Designing a nanobody against a four helix bundle protein

The chemical problem at this site was to cover exposed hydrophobic side chains while satisfying the acids and bases right beside them, since burying an unpaired charge is costly. The target was a four helix bundle protein from the Bacteroidota/Chlorobiota group, possibly a single domain of it, and the binder was a nanobody. Structures and binding outcomes alike came from prediction, with nothing measured.

Target sequence: MKKDLAIRLFDFAVSAINLIRKFPKSPEYQVISYQLCKSATSSGANYEEAQAGSSKQDFIYKTEISLREMKESNYWLRIIREIKEESLQERERLNELIGESEELSKILAAIIVRSKENVEASR

Starting nanobody: DVQLVESGGGLVQAGGSLRLSCAASGFTFSDYIMYWGRQAPGKGREWVSGISKGGGFTAYASSVKGRFTISRDNAKNTLYLQMNNLKPEDTALYYCVKRTYGAKGGVDEVDEDNYWGQGTQVTVSS

This is the structural model for those sequences.
Amino acid sequence: MKKDLAIRLFDFAVSAINLIRKFPKSPEYQVISYQLCKSATSSGANYEEAQAGSSKQDFIYKTEISLREMKESNYWLRIIREIKEESLQERERLNELIGESEELSKILAAIIVRSKENVEASR
Amino acid sequence: DVQLVESGGGLVQAGGSLRLSCAASGFTFSDYIMYWGRQAPGKGREWVSGISKGGGFTAYASSVKGRFTISRDNAKNTLYLQMNNLKPEDTALYYCVKRTYGAKGGVDEVDEDNYWGQGTQVTVSS
């Protein structure tokens, strides 16, 4: 059951933005900051739009975009974990976000699978 | 030590109102999504409502939408649930729940990474 998915996606985006605000201003971090901000916010926005959609096909399509953006967010966060030296507290927050992105990806993937099964079973 | 202490439960007639409170300590309250959960006699735990860490995003179970309002006061480390137009099926032990990042599933699944309070009893008579 995905009762809290919308609030978790919203919170993930907010948490990613708060993390980005603490990044160094060097060129590599500017690239990653832009990409992470875009993917993290887009993941939640596409799921929000999917729930407002008019068809099961539209729901599946937009939820697939949400999943793709969450996986991209996970990738950028893992890069940050490899290159950023930080306090133990900051490292724990980063690991929490990486873990959440993995769980949100699993939930989104499960929703997509179940939604496709329902389309095929509706006869 | 994470501590969540719920209060405000009681016996109320159908159609009545109650306001639940949850005093939080042992963690930075404003850093976490918070939920209300409940467990009716002989039933599993049910997610009732959730609120983002800043309070700007709220969500509700369909069974309570339009009747319950979740809110938080981060300056007081307190979570609230305003329950209006109460029904006998709202009778349950109500829990304050701290969301742990990376935890599997939602509040209506067993997940030892989430922290649950002791609960406050709400009983709605006909």

Residues were numbered sequentially along each chain, without an antibody numbering scheme. In the starting model, the nanobody's I33, S52 and F57 covered a patch formed by the target's A6, I7 and F10, while its Y35, K53 and R99 paired with the target's D4, D11 and E100, respectively. Each design introduced mutations into the reference, meaning the best nanobody so far.

Design 1. With S52R and G105A, predicted binding was much weaker. The small S52 in CDR2 had rested against target F10, whereas G105 in CDR3 had no steady contact. The mutant could not be placed reliably. Arginine may have been too large and charged to sit beside that ring, although the alanine could also have restricted the loop.

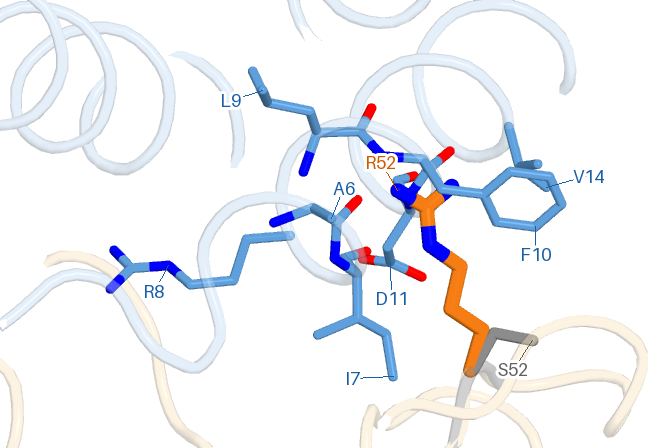
S52R overlaid on the reference pose near target I7, F10 and D11, with the old side chain gray, the new one orange and target residues blue. In every panel, a dashed line is a polar contact in that particular model; the description keeps to bonds found in a majority of the models.

Design 2. I33H, R99Y and D108K together scored far below the reference. I33 in CDR1 had lain against target I7, R8 and D11. In CDR3, R99 had formed a salt bridge with target E100 while sitting close to the like-charged R8, and D108 had grazed target M1. No dependable complex emerged, so any relief of repulsion was apparently outweighed.

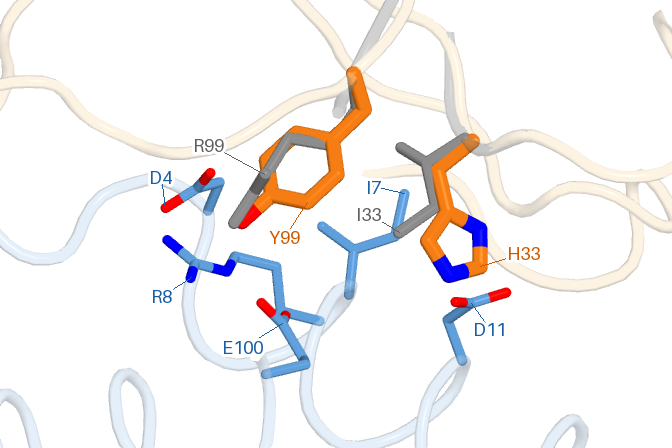
R99Y and I33H overlaid on the reference pose, with target I7, R8, D11 and E100.

Design 3. The I33Y and F57R mutant was a much poorer predicted binder. Both original side chains had touched target I7, and F57 in CDR2 had also covered target A6 and F10. Adding bulk at one position and charge at the other may have disrupted this nonpolar contact, but the model was too uncertain to show how.

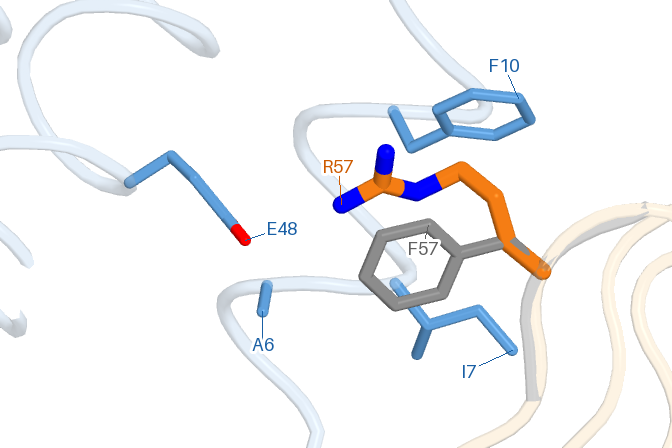
F57R overlaid on the reference pose, with target A6, I7, F10 and E48.

Design 4. S52R with F57Y was expected to reduce affinity sharply. Both positions had contacted target F10, and the mutant had no trustworthy placement. Tyrosine preserved the aromatic ring, so suspicion fell more on the arginine shared with design 1, though it was never tested alone.

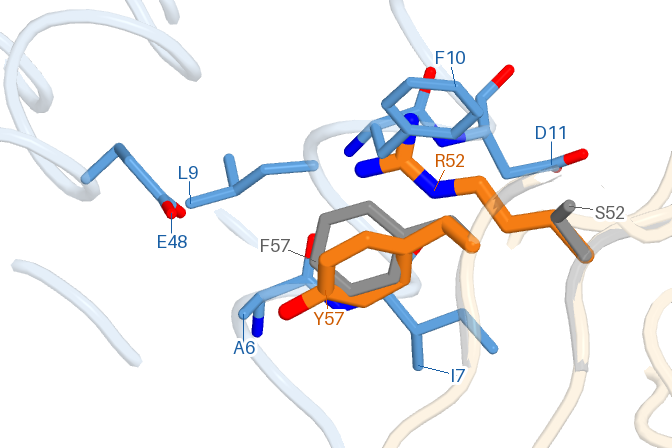
S52R and F57Y overlaid on the reference pose, with target I7, F10 and E48.

Design 5. Combining K53Y and F57M gave a design far inferior by the score. K53 in CDR2 had made a salt bridge with target D11 and a hydrogen bond with target S15. Tyrosine could not supply that charge, and methionine lacked the flat ring that had covered the hydrophobic patch. Either loss could explain why the binding mode was unresolved.

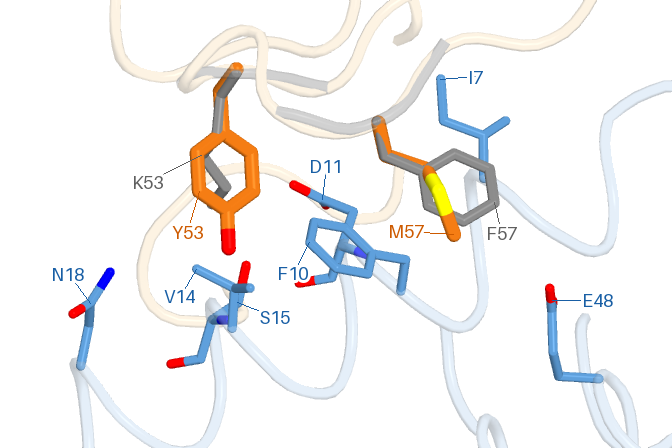
K53Y and F57M overlaid on the reference pose, with target F10, D11 and S15.

Design 6. F57L, K104N and D108E made predicted binding far weaker, leaving no credible complex. The nanobody's K104 and D108 had only brushed target E103 and M1, respectively, so F57 was the main contact altered. Leucine was still hydrophobic, but its shorter, branched shape may have covered target A6, I7 and F10 less well.

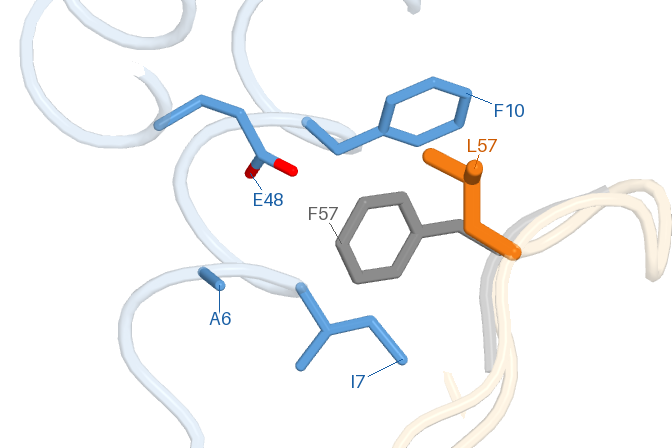
F57L overlaid on the reference pose, with target A6, I7 and F10.

Design 7. The pair R99F and D113N scored well below the reference. D113 in CDR3 had no consistent target contact, while phenylalanine at 99 removed the charge that had paired with target E100. The mutant's position was uncertain. As in design 2, an aromatic ring seemed ill suited to these charged surroundings.

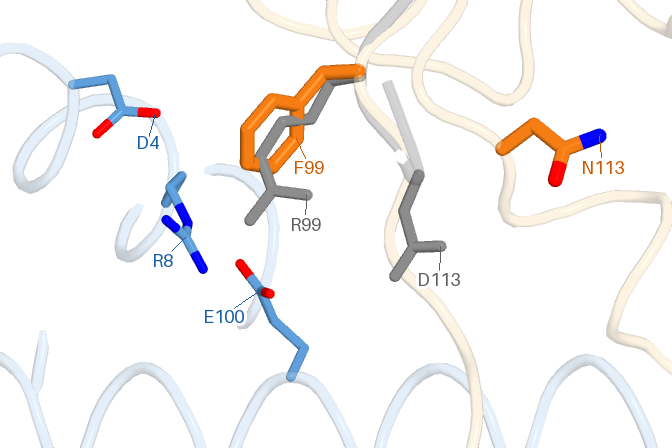
R99F and D113N overlaid on the reference pose, with target D4, R8 and E100.

Design 8. I33T, F57R and V107T yielded a poorer predicted binder. T33 traded isoleucine's packing for a hydrogen bond to target D11, and the nanobody's K53 lost its salt bridge to that residue. R57 still lay across target A6, I7 and F10 and added a salt bridge to target E48. T107 in CDR3, where valine had made no steady contact, gained a backbone hydrogen bond to target K2. The new polar contacts apparently did not repay the losses.

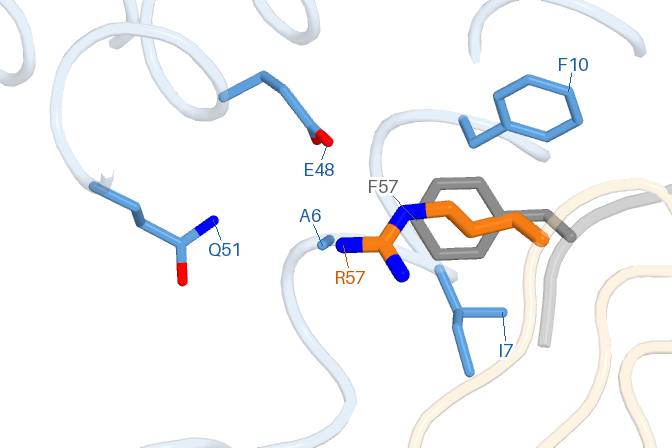
F57R with target A6, I7, F10, E48 and Q51.

Design 9. G50F and K53Y were expected to reduce affinity greatly. G50 in CDR2 had just reached target I7, so a phenyl ring there may have crowded the interface. Tyrosine again removed the nanobody's salt bridge to target D11. Without a reliable model of the complex, the two effects could not be separated.

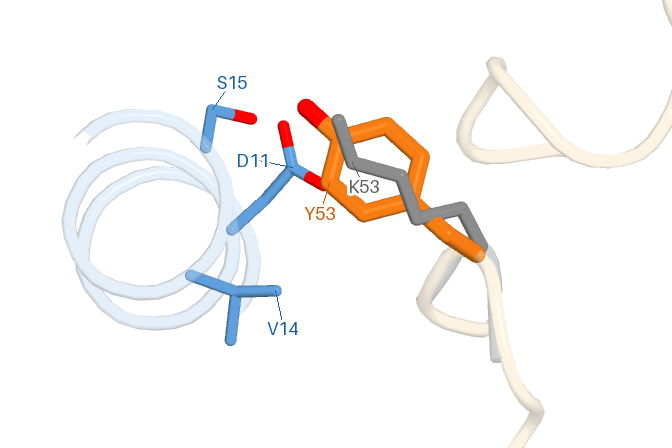
K53Y overlaid on the reference pose, with target D11, V14 and S15.

Design 10. With D31G, Y32A and Y101K, predicted binding was stronger, and this became the reference. In CDR1, G31 gave up a salt bridge to target R93, and position 32 had no steady contact before or after. In CDR3, Y101 had hydrogen bonded to target D11 and leaned on E96 and E100, whereas K101 only skimmed target E103. The nanobody shifted, losing I33's contact with target D11 and K53's bonds to target D11 and S15. In exchange, F57 reached target E48, and E109 in CDR3 lay against target K3 and hydrogen bonded to its backbone. The gain may have come from this reseating, but no single mutation could be credited.

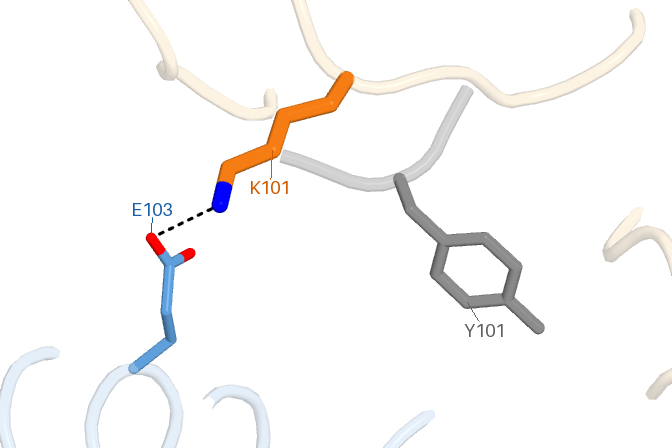
Y101K with target E103, the old binder overlaid on the new pose.

Design 11. S52D, F57M and R99N scored far below the new reference. There, R99 had formed a salt bridge with target D4, which asparagine could not keep. Aspartate introduced a charge where serine had met target F10, and methionine removed the ring spanning target A6, I7, F10 and E48. Any of these could have left the complex as poorly defined as it was.

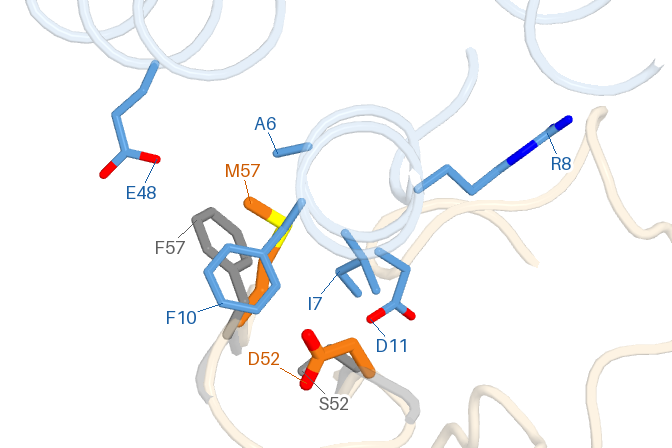
F57M and S52D overlaid on the reference pose, with target I7, F10 and E48.

Design 12. G56I, V107T and E109K produced a much poorer predicted binder. I56 in CDR2 made fuller contact with target F10 than glycine had, but the nanobody moved and S52 lost that ring. Position 107 exchanged its backbone hydrogen bond to target K2 for a glancing contact with M1. E109 had hydrogen bonded to the backbone of target K3 and D4, whereas K109 held no steady contact. That anchor was probably worth more than escaping repulsion from D4.

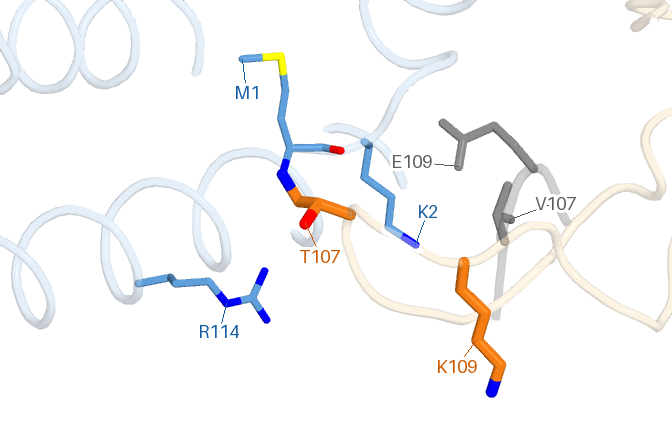
E109K and V107T with target M1, K2 and R114, the old binder overlaid on the new pose.

Design 13. The combination of I33Y, F57R and K101Y was markedly inferior by the score. It replaced I33 against target I7 and R8, F57 over the hydrophobic patch, and K101 at the fringe of target E103. As in design 3, which shared the first two mutations, no convincing arrangement was found. Arginine at 57 had been accommodated in design 8, suggesting that the bulky Y33 contributed.

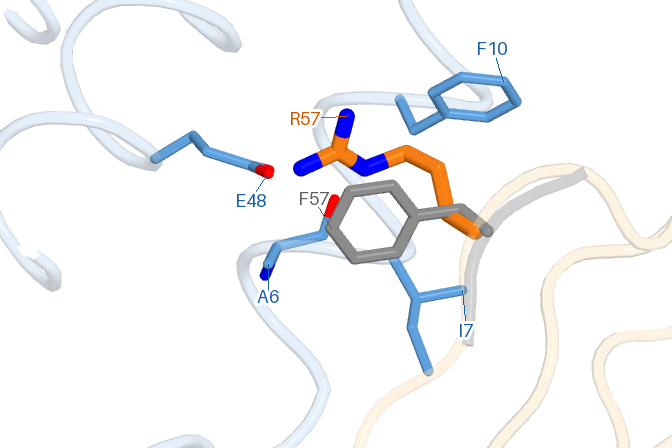
F57R overlaid on the reference pose, with target A6, I7, F10 and E48.

Design 14. F57Y and V107S were expected to enhance affinity, and both were carried into the new reference. Y57 kept phenylalanine's contacts with target A6, I7, F10 and E48, and its hydroxyl added a hydrogen bond to E48. S107 lost valine's backbone hydrogen bond to target K2. Tyrosine was the likelier source of the gain, although it was not isolated, and it had scored poorly in design 4 alongside S52R in the starting sequence.

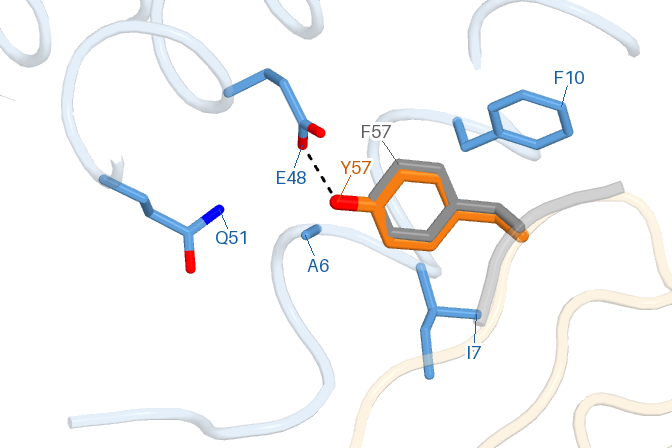
F57Y with target A6, I7, F10, E48 and Q51.

Design 15. Predicted binding was much weaker with G50N and R99I. N50 pressed more closely on target I7 than glycine had, but the nanobody shifted and its A59 lost contact with I7. I99 only grazed target D4, where arginine had made a salt bridge. Every replacement of R99 had come in a low-scoring design, hinting that its charge mattered despite the nearby target R8.

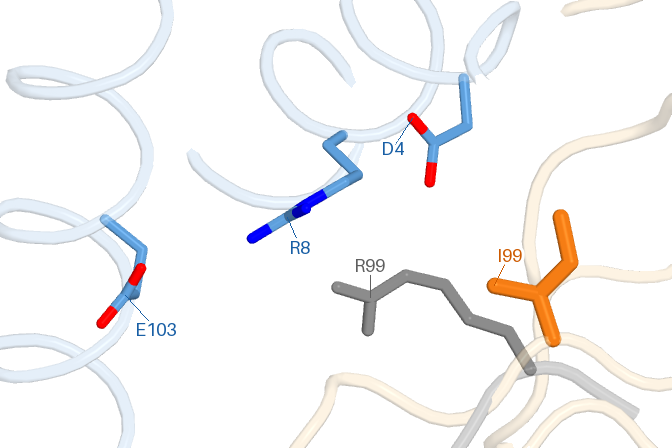
R99I with target D4, R8 and E103.

Design 16. S52F, Y57N and G105A scored far below the reference, and the complex could not be modelled with confidence. G105 had only skirted target E103. Asparagine removed the ring that had covered the hydrophobic patch and carried a hydroxyl to target E48. Phenylalanine at 52 suited target F10 chemically, but may have been too large for serine's place.

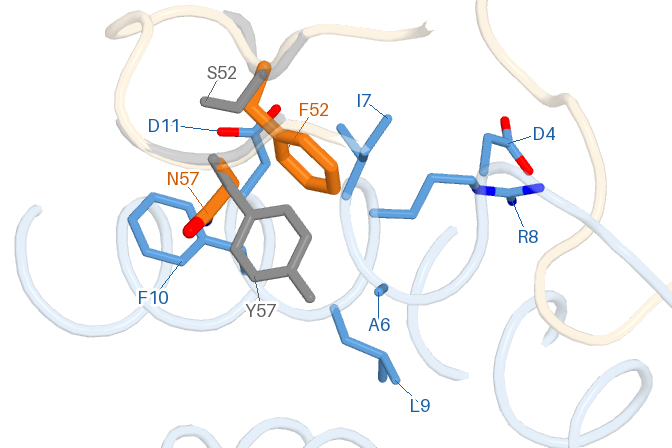
Y57N and S52F overlaid on the reference pose, with target A6, I7 and F10.

Design 14 was the best overall, carrying D31G, Y32A, F57Y, Y101K and V107S. It scored far above the starting nanobody, although its predicted interface was only moderately confident.

Final nanobody: DVQLVESGGGLVQAGGSLRLSCAASGFTFSGAIMYWGRQAPGKGREWVSGISKGGGYTAYASSVKGRFTISRDNAKNTLYLQMNNLKPEDTALYYCVKRTKGAKGGSDEVDEDNYWGQGTQVTVSS

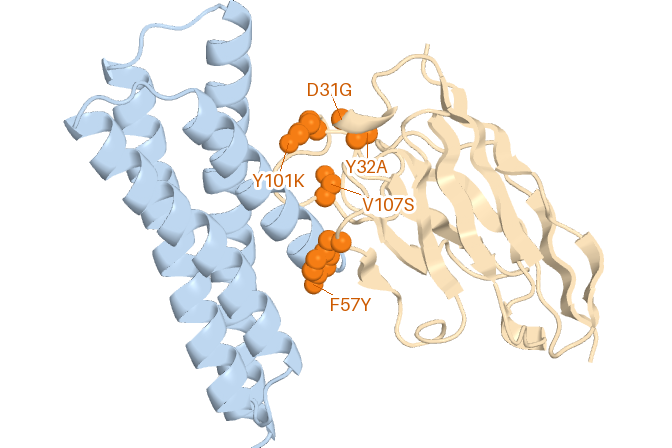
The final complex, with the target pale blue, the nanobody pale orange and side chains that differ from the start as orange spheres.

For this target, the predictions favored an aromatic ring at nanobody position 57 over target A6, I7 and F10, ideally a tyrosine that could hydrogen bond to target E48. Around it they favored a compact hydrophobic I33 against target I7 and R8, and small residues at 50, 52 and 59. On the polar side, they favored Y35 and R99 pairing with target D4, E109 binding the backbone of target K3 and D4, and framework W47 resting on target K3. K53 stayed against target D11, though its original salt bridge was dispensable, as were the starting contacts of D31 and Y101.

The predictions disfavored bulk at nanobody positions 33, 50 and 52, a nonaromatic residue at 57, tyrosine at 53, loss of the positive charge at 99 and charge reversal at 109. Because every design changed several residues at once, these preferences remained inferences from combinations.